The surface this nanobody covers on its target, an AlpA family transcriptional regulator from Pseudomonadota, combines a largely hydrophobic loop, a helix bearing basic side chains, and the C-terminal helix and chain end.

Target sequence: MTHINTLPETGFVRERDLIGNAKDAIRGIIPFSHATLWRKVKAEQFPAPVKLSTNVTAWRVEDIRTWISNQV

Starting nanobody: EVQLLESGGGEVQPGGSLRLSCAASGFTVGDYAMSWYRQAPGKQREWVSVIMWVDFTLYAESVKGRFTISRDNAKNTLYLQMSSLRAEDTAVYYCAKLVFLGDTGVERYWGQGTLVTVKP

Predicted starting complex, target first:
Amino acid sequence: MTHINTLPETGFVRERDLIGNAKDAIRGIIPFSHATLWRKVKAEQFPAPVKLSTNVTAWRVEDIRTWISNQV
Amino acid sequence: EVQLLESGGGEVQPGGSLRLSCAASGFTVGDYAMSWYRQAPGKQREWVSVIMWVDFTLYAESVKGRFTISRDNAKNTLYLQMSSLRAEDTAVYYCAKLVFLGDTGVERYWGQGTLVTVKP
Repeated sequence: MTHINTLPETGFVRERDLIGNAKDAIRGIIPFSHATLWRKVKAEQFPAPVKLSTNVTAWRVEDIRTWISNQV
Repeated sequence: EVQLLESGGGEVQPGGSLRLSCAASGFTVGDYAMSWYRQAPGKQREWVSVIMWVDFTLYAESVKGRFTISRDNAKNTLYLQMSSLRAEDTAVYYCAKLVFLGDTGVERYWGQGTLVTVKP
């Protein structure tokens, strides 16, 4: 089955995985700043996250794949 | 200046395989999302596959399981391994550098294309 190296076929990713962290030289899956990410979510131009628990907010991998496929 | 030069196209029988290459200059392929598109005669150019800068890949449904995108940073080259080729895969294949513009979508920088013909 088709798979990715850094993003599982299903599951969830958190903001740090999605946009990375420049201080630790960690690249994100997409090239957004924190501010850009949340502005696009608010504007419905990027998928809204889900809460996995009280303190865990994440994005469905499938939603990220779909968003990327619509950009290309 | 950004340059992309595709190669590896040719004629192949149904069920056959080809490996396309895209030699890049003027930038480092590992720092950008890179993609393959194709354009069949009389049709609009369509997306085939993308590899993001963190080795995340996606494929169009029509090629999933048959095509594999990859890159070799040492050679600054993008690849598309095509297998189980079908007549509908006949097209000019284009390499593209993708630049995500934040607020305005994606800007694409194209190569010149390489022709793949799958004989009936």

All structures and effects on binding here are computed, with none measured. Each mutant is compared with the reference, meaning the best design so far, initially the starting nanobody. Residues are numbered sequentially along each chain, without an antibody numbering scheme.

## Mutant 1: D31S

D31S replaces Asp31 in the binder's CDR1, which forms a salt bridge with target Arg27. In silico, the mutant's affinity is on par with the reference, which stays unchanged. Ser31 only grazes Arg27, suggesting that the bridge adds little, as is common when water competes for both charges.

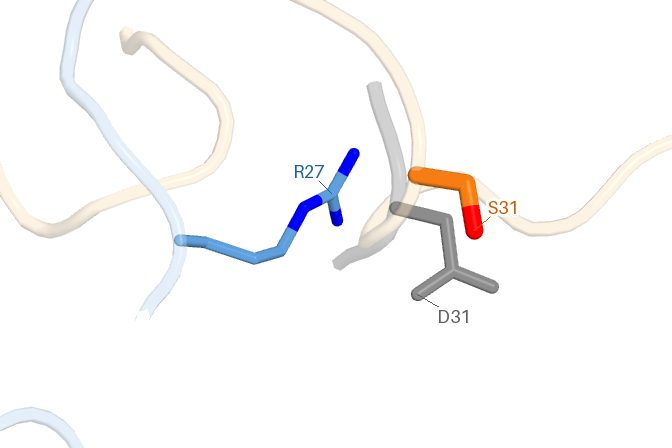
D31S beside target Arg27, with the old side chain gray, the new one orange and target residues blue. Throughout, dashed lines are the polar contacts of just the one model drawn; the text counts only contacts that most of the models share.

## Mutant 2: W53L and V54T

W53L and V54T alter CDR2. Binder Trp53 rests against target Arg27, Ile30 and Pro31 and hydrogen-bonds to the Gly28 backbone, while binder Val54 lies along target residues 27 to 29. Judged against the reference, the predicted hold is neither firmer nor looser, and neither substitution is kept.

Leu53 retains only target Pro31. Thr54 keeps valine's partners and adds target Asn5, including a hydrogen bond to its backbone. Either the large indole is dispensable or threonine compensates for its loss.

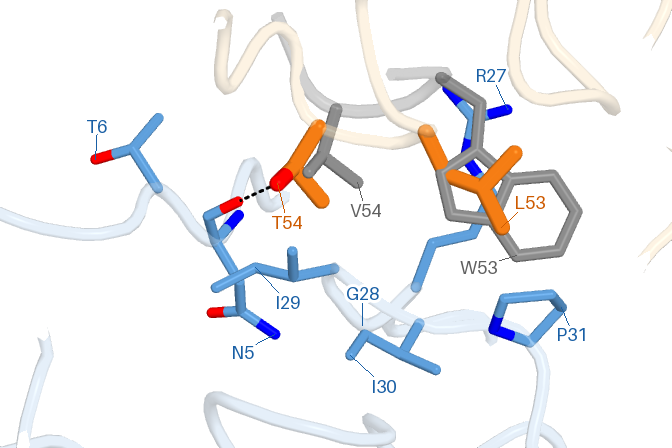
W53L and V54T with target Asn5 and the loop from Arg27 to Pro31.

## Mutant 3: Y59N and R108E

Y59N changes a binder residue with no steady target contact. R108E reverses the charge of CDR3's Arg108, which hydrogen-bonds to the backbone of target Gln71 and Val72. For this mutant, the interface is predicted to bind worse.

No reliable pose emerges. Glutamate cannot donate hydrogen bonds to backbone carbonyls, a plausible cause, though Y59N may also contribute.

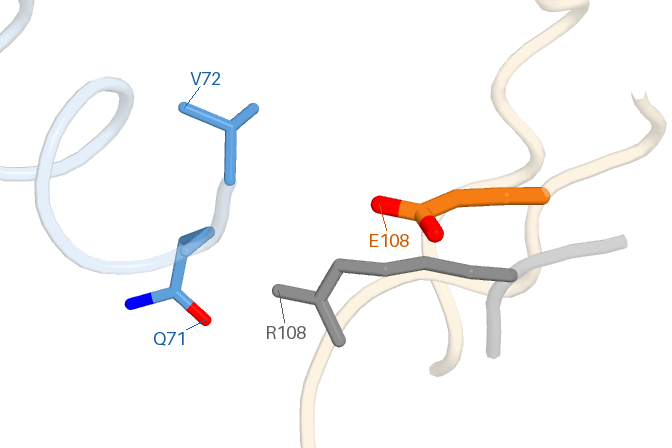
R108E near target Gln71 and Val72.

## Mutant 4: R108I

The binder is altered by R108I alone, replacing the arginine that bonds to target Gln71 and Val72. Its predicted grip is thereby loosened. The mutant cannot be placed with confidence, but the loss belongs to this position, probably because isoleucine has neither arginine's reach nor its hydrogen-bond donors.

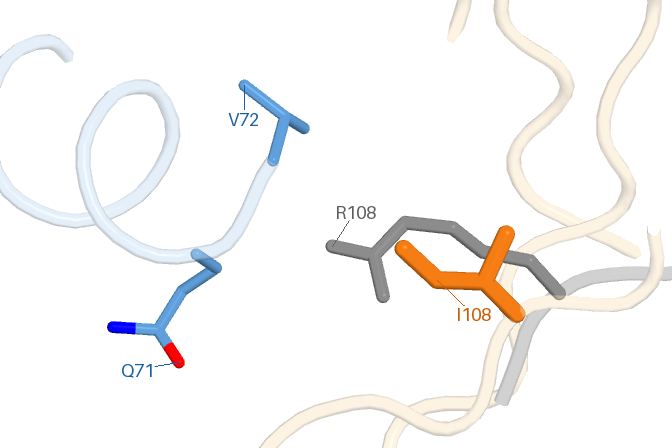
R108I near target Gln71 and Val72.

## Mutant 5: V50Y and R108Y

V50Y and R108Y put tyrosines at two binder positions facing target Val72: Val50 touches it, and Arg108 bonds to its backbone and that of Gln71. In silico, affinity declines relative to the reference.

The binding geometry is uncertain. Tyr50 might crowd the target's chain end, and Tyr108 may fail to reproduce arginine's bonds, but their effects cannot be separated.

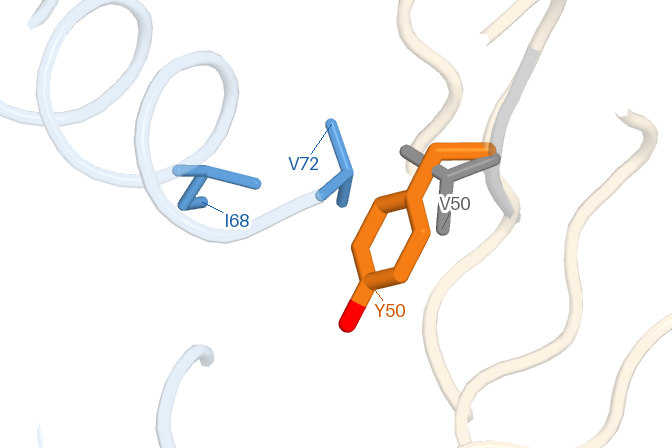
V50Y laid onto the earlier design's pose, with target Ile68 and Val72.

## Mutant 6: F56Y

F56Y adds a hydroxyl to CDR2's Phe56, which sits among target Leu7, Ile29, Arg65 and Ile68. The modelled hold is no firmer or looser than that of the reference, so phenylalanine stays.

Tyr56 keeps the three aliphatic partners and trades target Arg65 for Thr6. The shared ring probably does the useful work on this greasy patch.

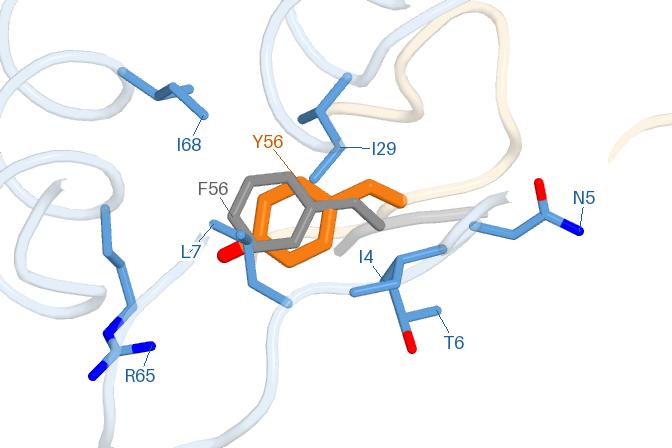
F56Y among target Thr6, Leu7, Ile29, Arg65 and Ile68.

## Mutant 7: V54D and D55Y

V54D puts a charge where binder Val54 meets target Arg27, Gly28 and Ile29. D55Y replaces its neighbor, which only brushes target Asn5. The resulting interface is predicted to bind worse.

There is no dependable pose to inspect. Stripping water from an aspartate beside Ile29 could cost more than any attraction to Arg27 repays, although Tyr55 could also be responsible.

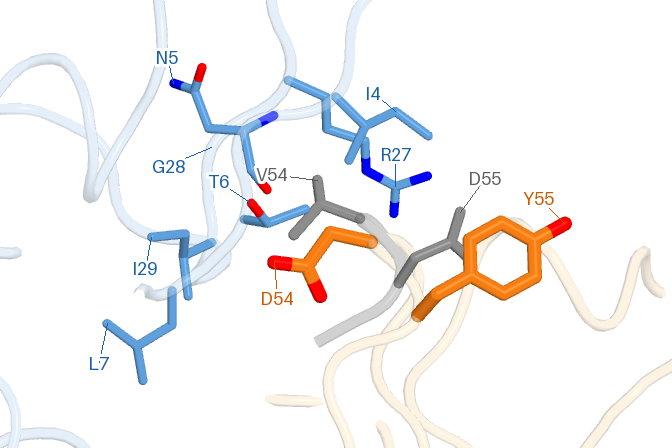
V54D and D55Y with target Asn5, Arg27, Gly28 and Ile29.

## Mutant 8: F56I and L58V

F56I and L58V shrink two binder side chains that both lean on target Arg65 and Ile68, with Phe56 also reaching Leu7 and Ile29. The computed grip is tightened, and this mutant becomes the reference.

Ile56 touches only target Leu7 and Ile29, while Val58 keeps leucine's partners and adds Ser69. Binder Trp47 gains target Ser69, and binder Leu98 gains Val72. Target Arg27 loses its salt bridge and its contact with binder Val54, and its backbone hydrogen-bond partner shifts from binder Gly30 to Asp31. The nanobody seems to settle differently against the C-terminal helix, but this pair alone cannot show which substitution helps.

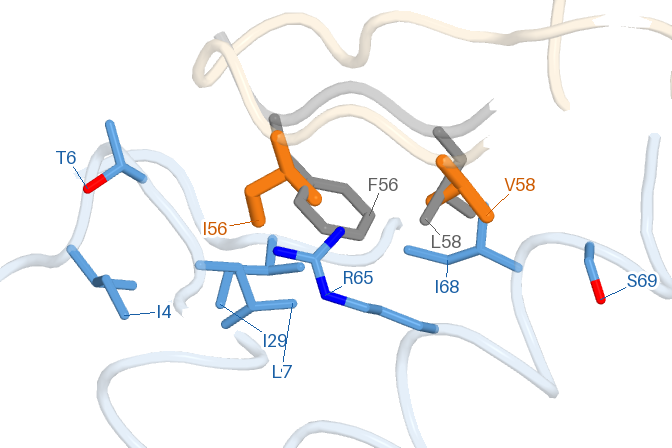
F56I and L58V with target Leu7, Ile29, Arg65, Ile68 and Ser69.

## Mutant 9: L98S

L98S puts a small polar residue in place of CDR3's Leu98, now resting on target Val72. In silico, affinity matches the reference, and leucine is retained.

Ser98 hardly reaches Val72. Binder Tyr37 and Arg108 gain hydrogen bonds to the target backbone at Val72 and Gln71, respectively, while binder Asp103 loses target Lys40. The leucine contact appears either minor or replaceable.

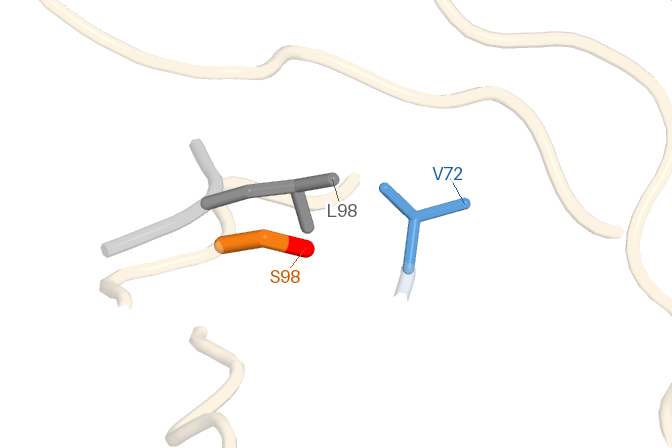
L98S beside target Val72.

## Mutant 10: L98F

L98F enlarges the same binder leucine next to target Val72. Judged against the reference, the predicted hold is looser. Phe98 still touches Val72, so the contacts do not explain the decline. Since serine is tolerated, limited room for a rigid ring is one possibility.

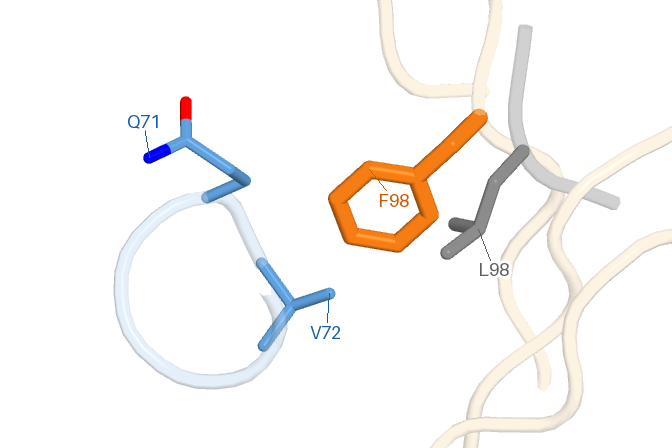
L98F beside target Gln71 and Val72.

## Mutant 11: I56F

I56F restores the ring where binder Ile56 touches target Leu7 and Ile29, leaving Val58 in place. The interface is predicted to bind better, making this the new reference.

Phe56 contacts target Ile29, Val61, Ile64, Arg65 and Ile68, apparently filling the space between loop and helix more fully. Binder Gly30, Asp31 and Val54 recover their original interactions with target Arg27, though binder Trp53 loses Ile30 and Asp103 loses Lys40. This design differs from the start only by L58V, which isolates valine as a predicted benefit.

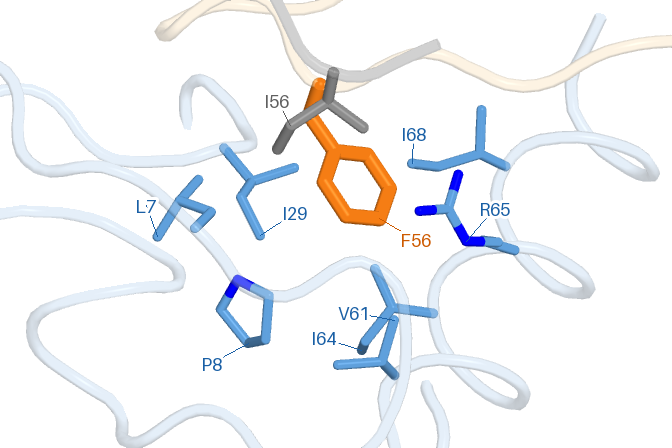
I56F among target Leu7, Ile29, Val61, Ile64, Arg65 and Ile68.

## Mutant 12: T57G and V58Q

The binder is altered by T57G and V58Q. Its Thr57 backbone hydrogen-bonds to target Arg65, and its Val58 sits against Arg65 and Ile68. The predicted grip is loosened greatly.

No trustworthy pose results. Glycine may make this stretch of backbone too flexible, while glutamine brings a long polar group to a site that seems to favor compact hydrophobic ones. Either or both could explain the large loss.

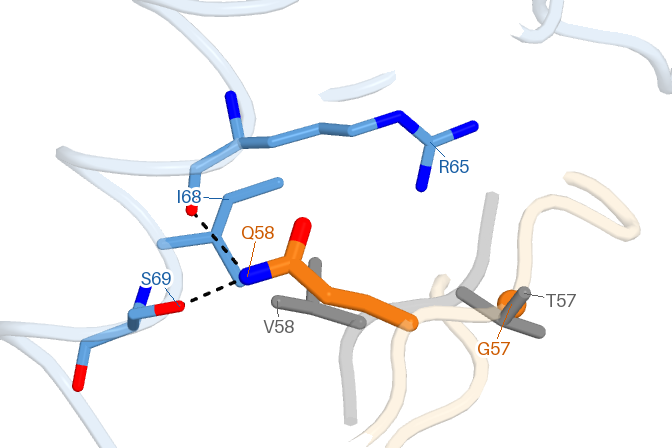
T57G and V58Q with target Arg65, Ile68 and Ser69.

## Mutant 13: R108G

R108G removes the binder side chain that bonds to the backbone of target Gln71 and Val72. In silico, affinity falls below that of the reference. Gly108 makes no lasting target contact. With both glycine and isoleucine unfavorable alone, the missing hydrogen bonds are a likelier cause than crowding.

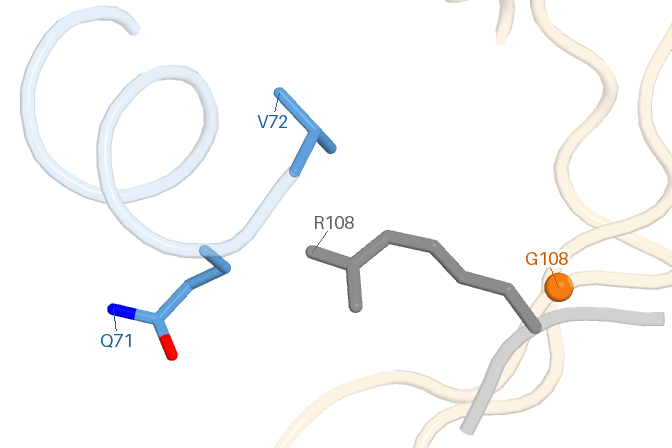
R108G near target Gln71 and Val72.

## Mutant 14: G30A and F56M

G30A adds a methyl to binder Gly30, whose backbone bonds to target Arg27. F56M replaces the ring lodged between target Ile29 and the C-terminal helix. Against the reference, the modelled hold is looser.

Ala30 has no stable contact, and Met56 touches target Leu7, Ile64, Arg65 and Ile68 but misses Ile29 and Val61. Binder Asp31 swaps its salt bridge for a backbone hydrogen bond, Val54 loses target Arg27 and Gly28, and Val58 gains target Ser69. Poorer engagement of the loop may be the cause, through either substitution.

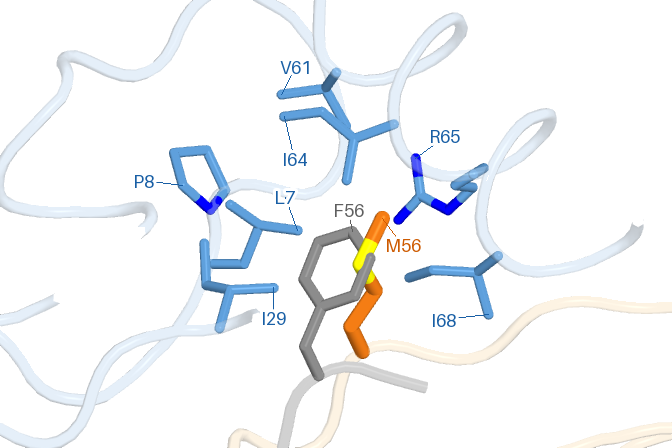
F56M among target Leu7, Ile29, Val61, Ile64, Arg65 and Ile68.

## Mutant 15: V54T and R108K

V54T and R108K are conservative changes to binder Val54, on target residues 27 to 29, and binder Arg108, bonded to the target's last two residues. For this mutant, the interface is expected to bind worse.

Thr54 touches target Ile4 and Ile29, while Lys108 scarcely meets Val72. At target Arg27, a backbone bond from binder Asp31 replaces the salt bridge and the Gly30 bond. V54T is tolerated in mutant 2, hinting that lysine cannot replace arginine's forked set of donors, but neither change is tested alone.

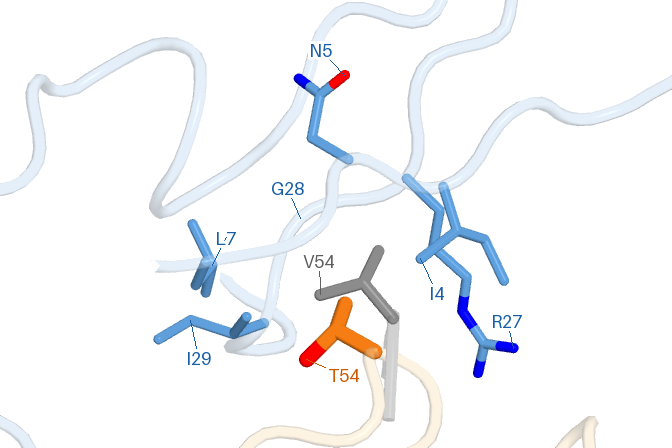
V54T with target Ile4, Arg27, Gly28 and Ile29.

## Mutant 16: W53L and G102D

W53L and G102D replace binder Trp53, which lies against target Arg27 and Pro31, and CDR3's Gly102, which just skims target Lys40. The predicted grip is tightened, and both substitutions are kept.

Leu53 nestles against target Ile29, and their backbones share a hydrogen bond. Asp102 forms a salt bridge with target Arg39, a hydrogen bond to Thr36, and backbone hydrogen bonds to Arg39 and Lys40. An acid plausibly suits this basic helix. W53L brings no predicted gain in mutant 2, but its partner and background differ there, so the credit stays with the pair.

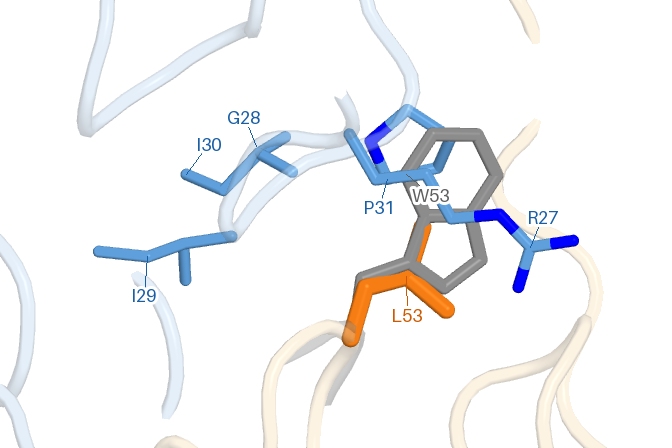
W53L beside the target loop from Arg27 to Pro31.

## What the predictions favor

Mutant 16 is the best design overall, carrying W53L, L58V and G102D. It is predicted to bind far better than the start, with moderate confidence in the modelled interface.

Final nanobody: EVQLLESGGGEVQPGGSLRLSCAASGFTVGDYAMSWYRQAPGKQREWVSVIMLVDFTVYAESVKGRFTISRDNAKNTLYLQMSSLRAEDTAVYYCAKLVFLDDTGVERYWGQGTLVTVKP

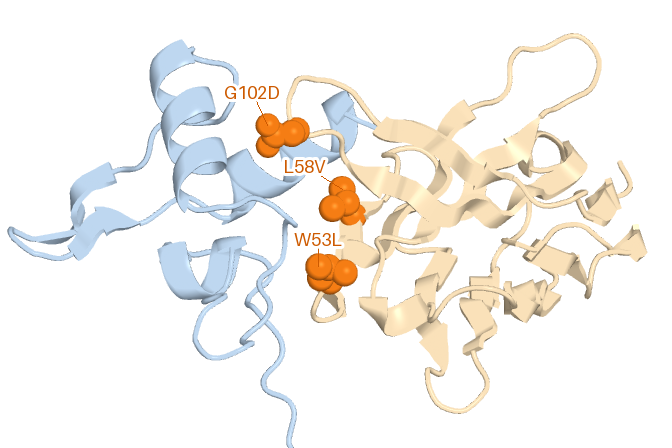
The whole final complex, with the target pale blue, the binder pale orange and side chains that differ from the start as orange spheres.

The predictions favor a hydrophobic CDR2 center: an aromatic ring at binder position 56 between target Ile29 and the C-terminal helix, and a compact valine at 58 against Arg65 and Ile68. Binder Met52, Leu53 and Val54 also cover target Ile29, while binder Trp47, Phe100 and Val106 line the target's C-terminal end.

Around that center, they favor arginine at binder position 108 for the backbone of target Gln71 and Val72 and, together with Leu53, aspartate at 102 facing target Thr36, Arg39 and Lys40. Binder positions 31 and 98 each tolerate serine.

They argue against replacing Arg108 or putting phenylalanine at 98. On the evidence of paired substitutions only, they also disfavor tyrosine at 50, aspartate at 54 with tyrosine at 55, alanine at 30 with methionine at 56, and above all glycine at 57 with glutamine at 58.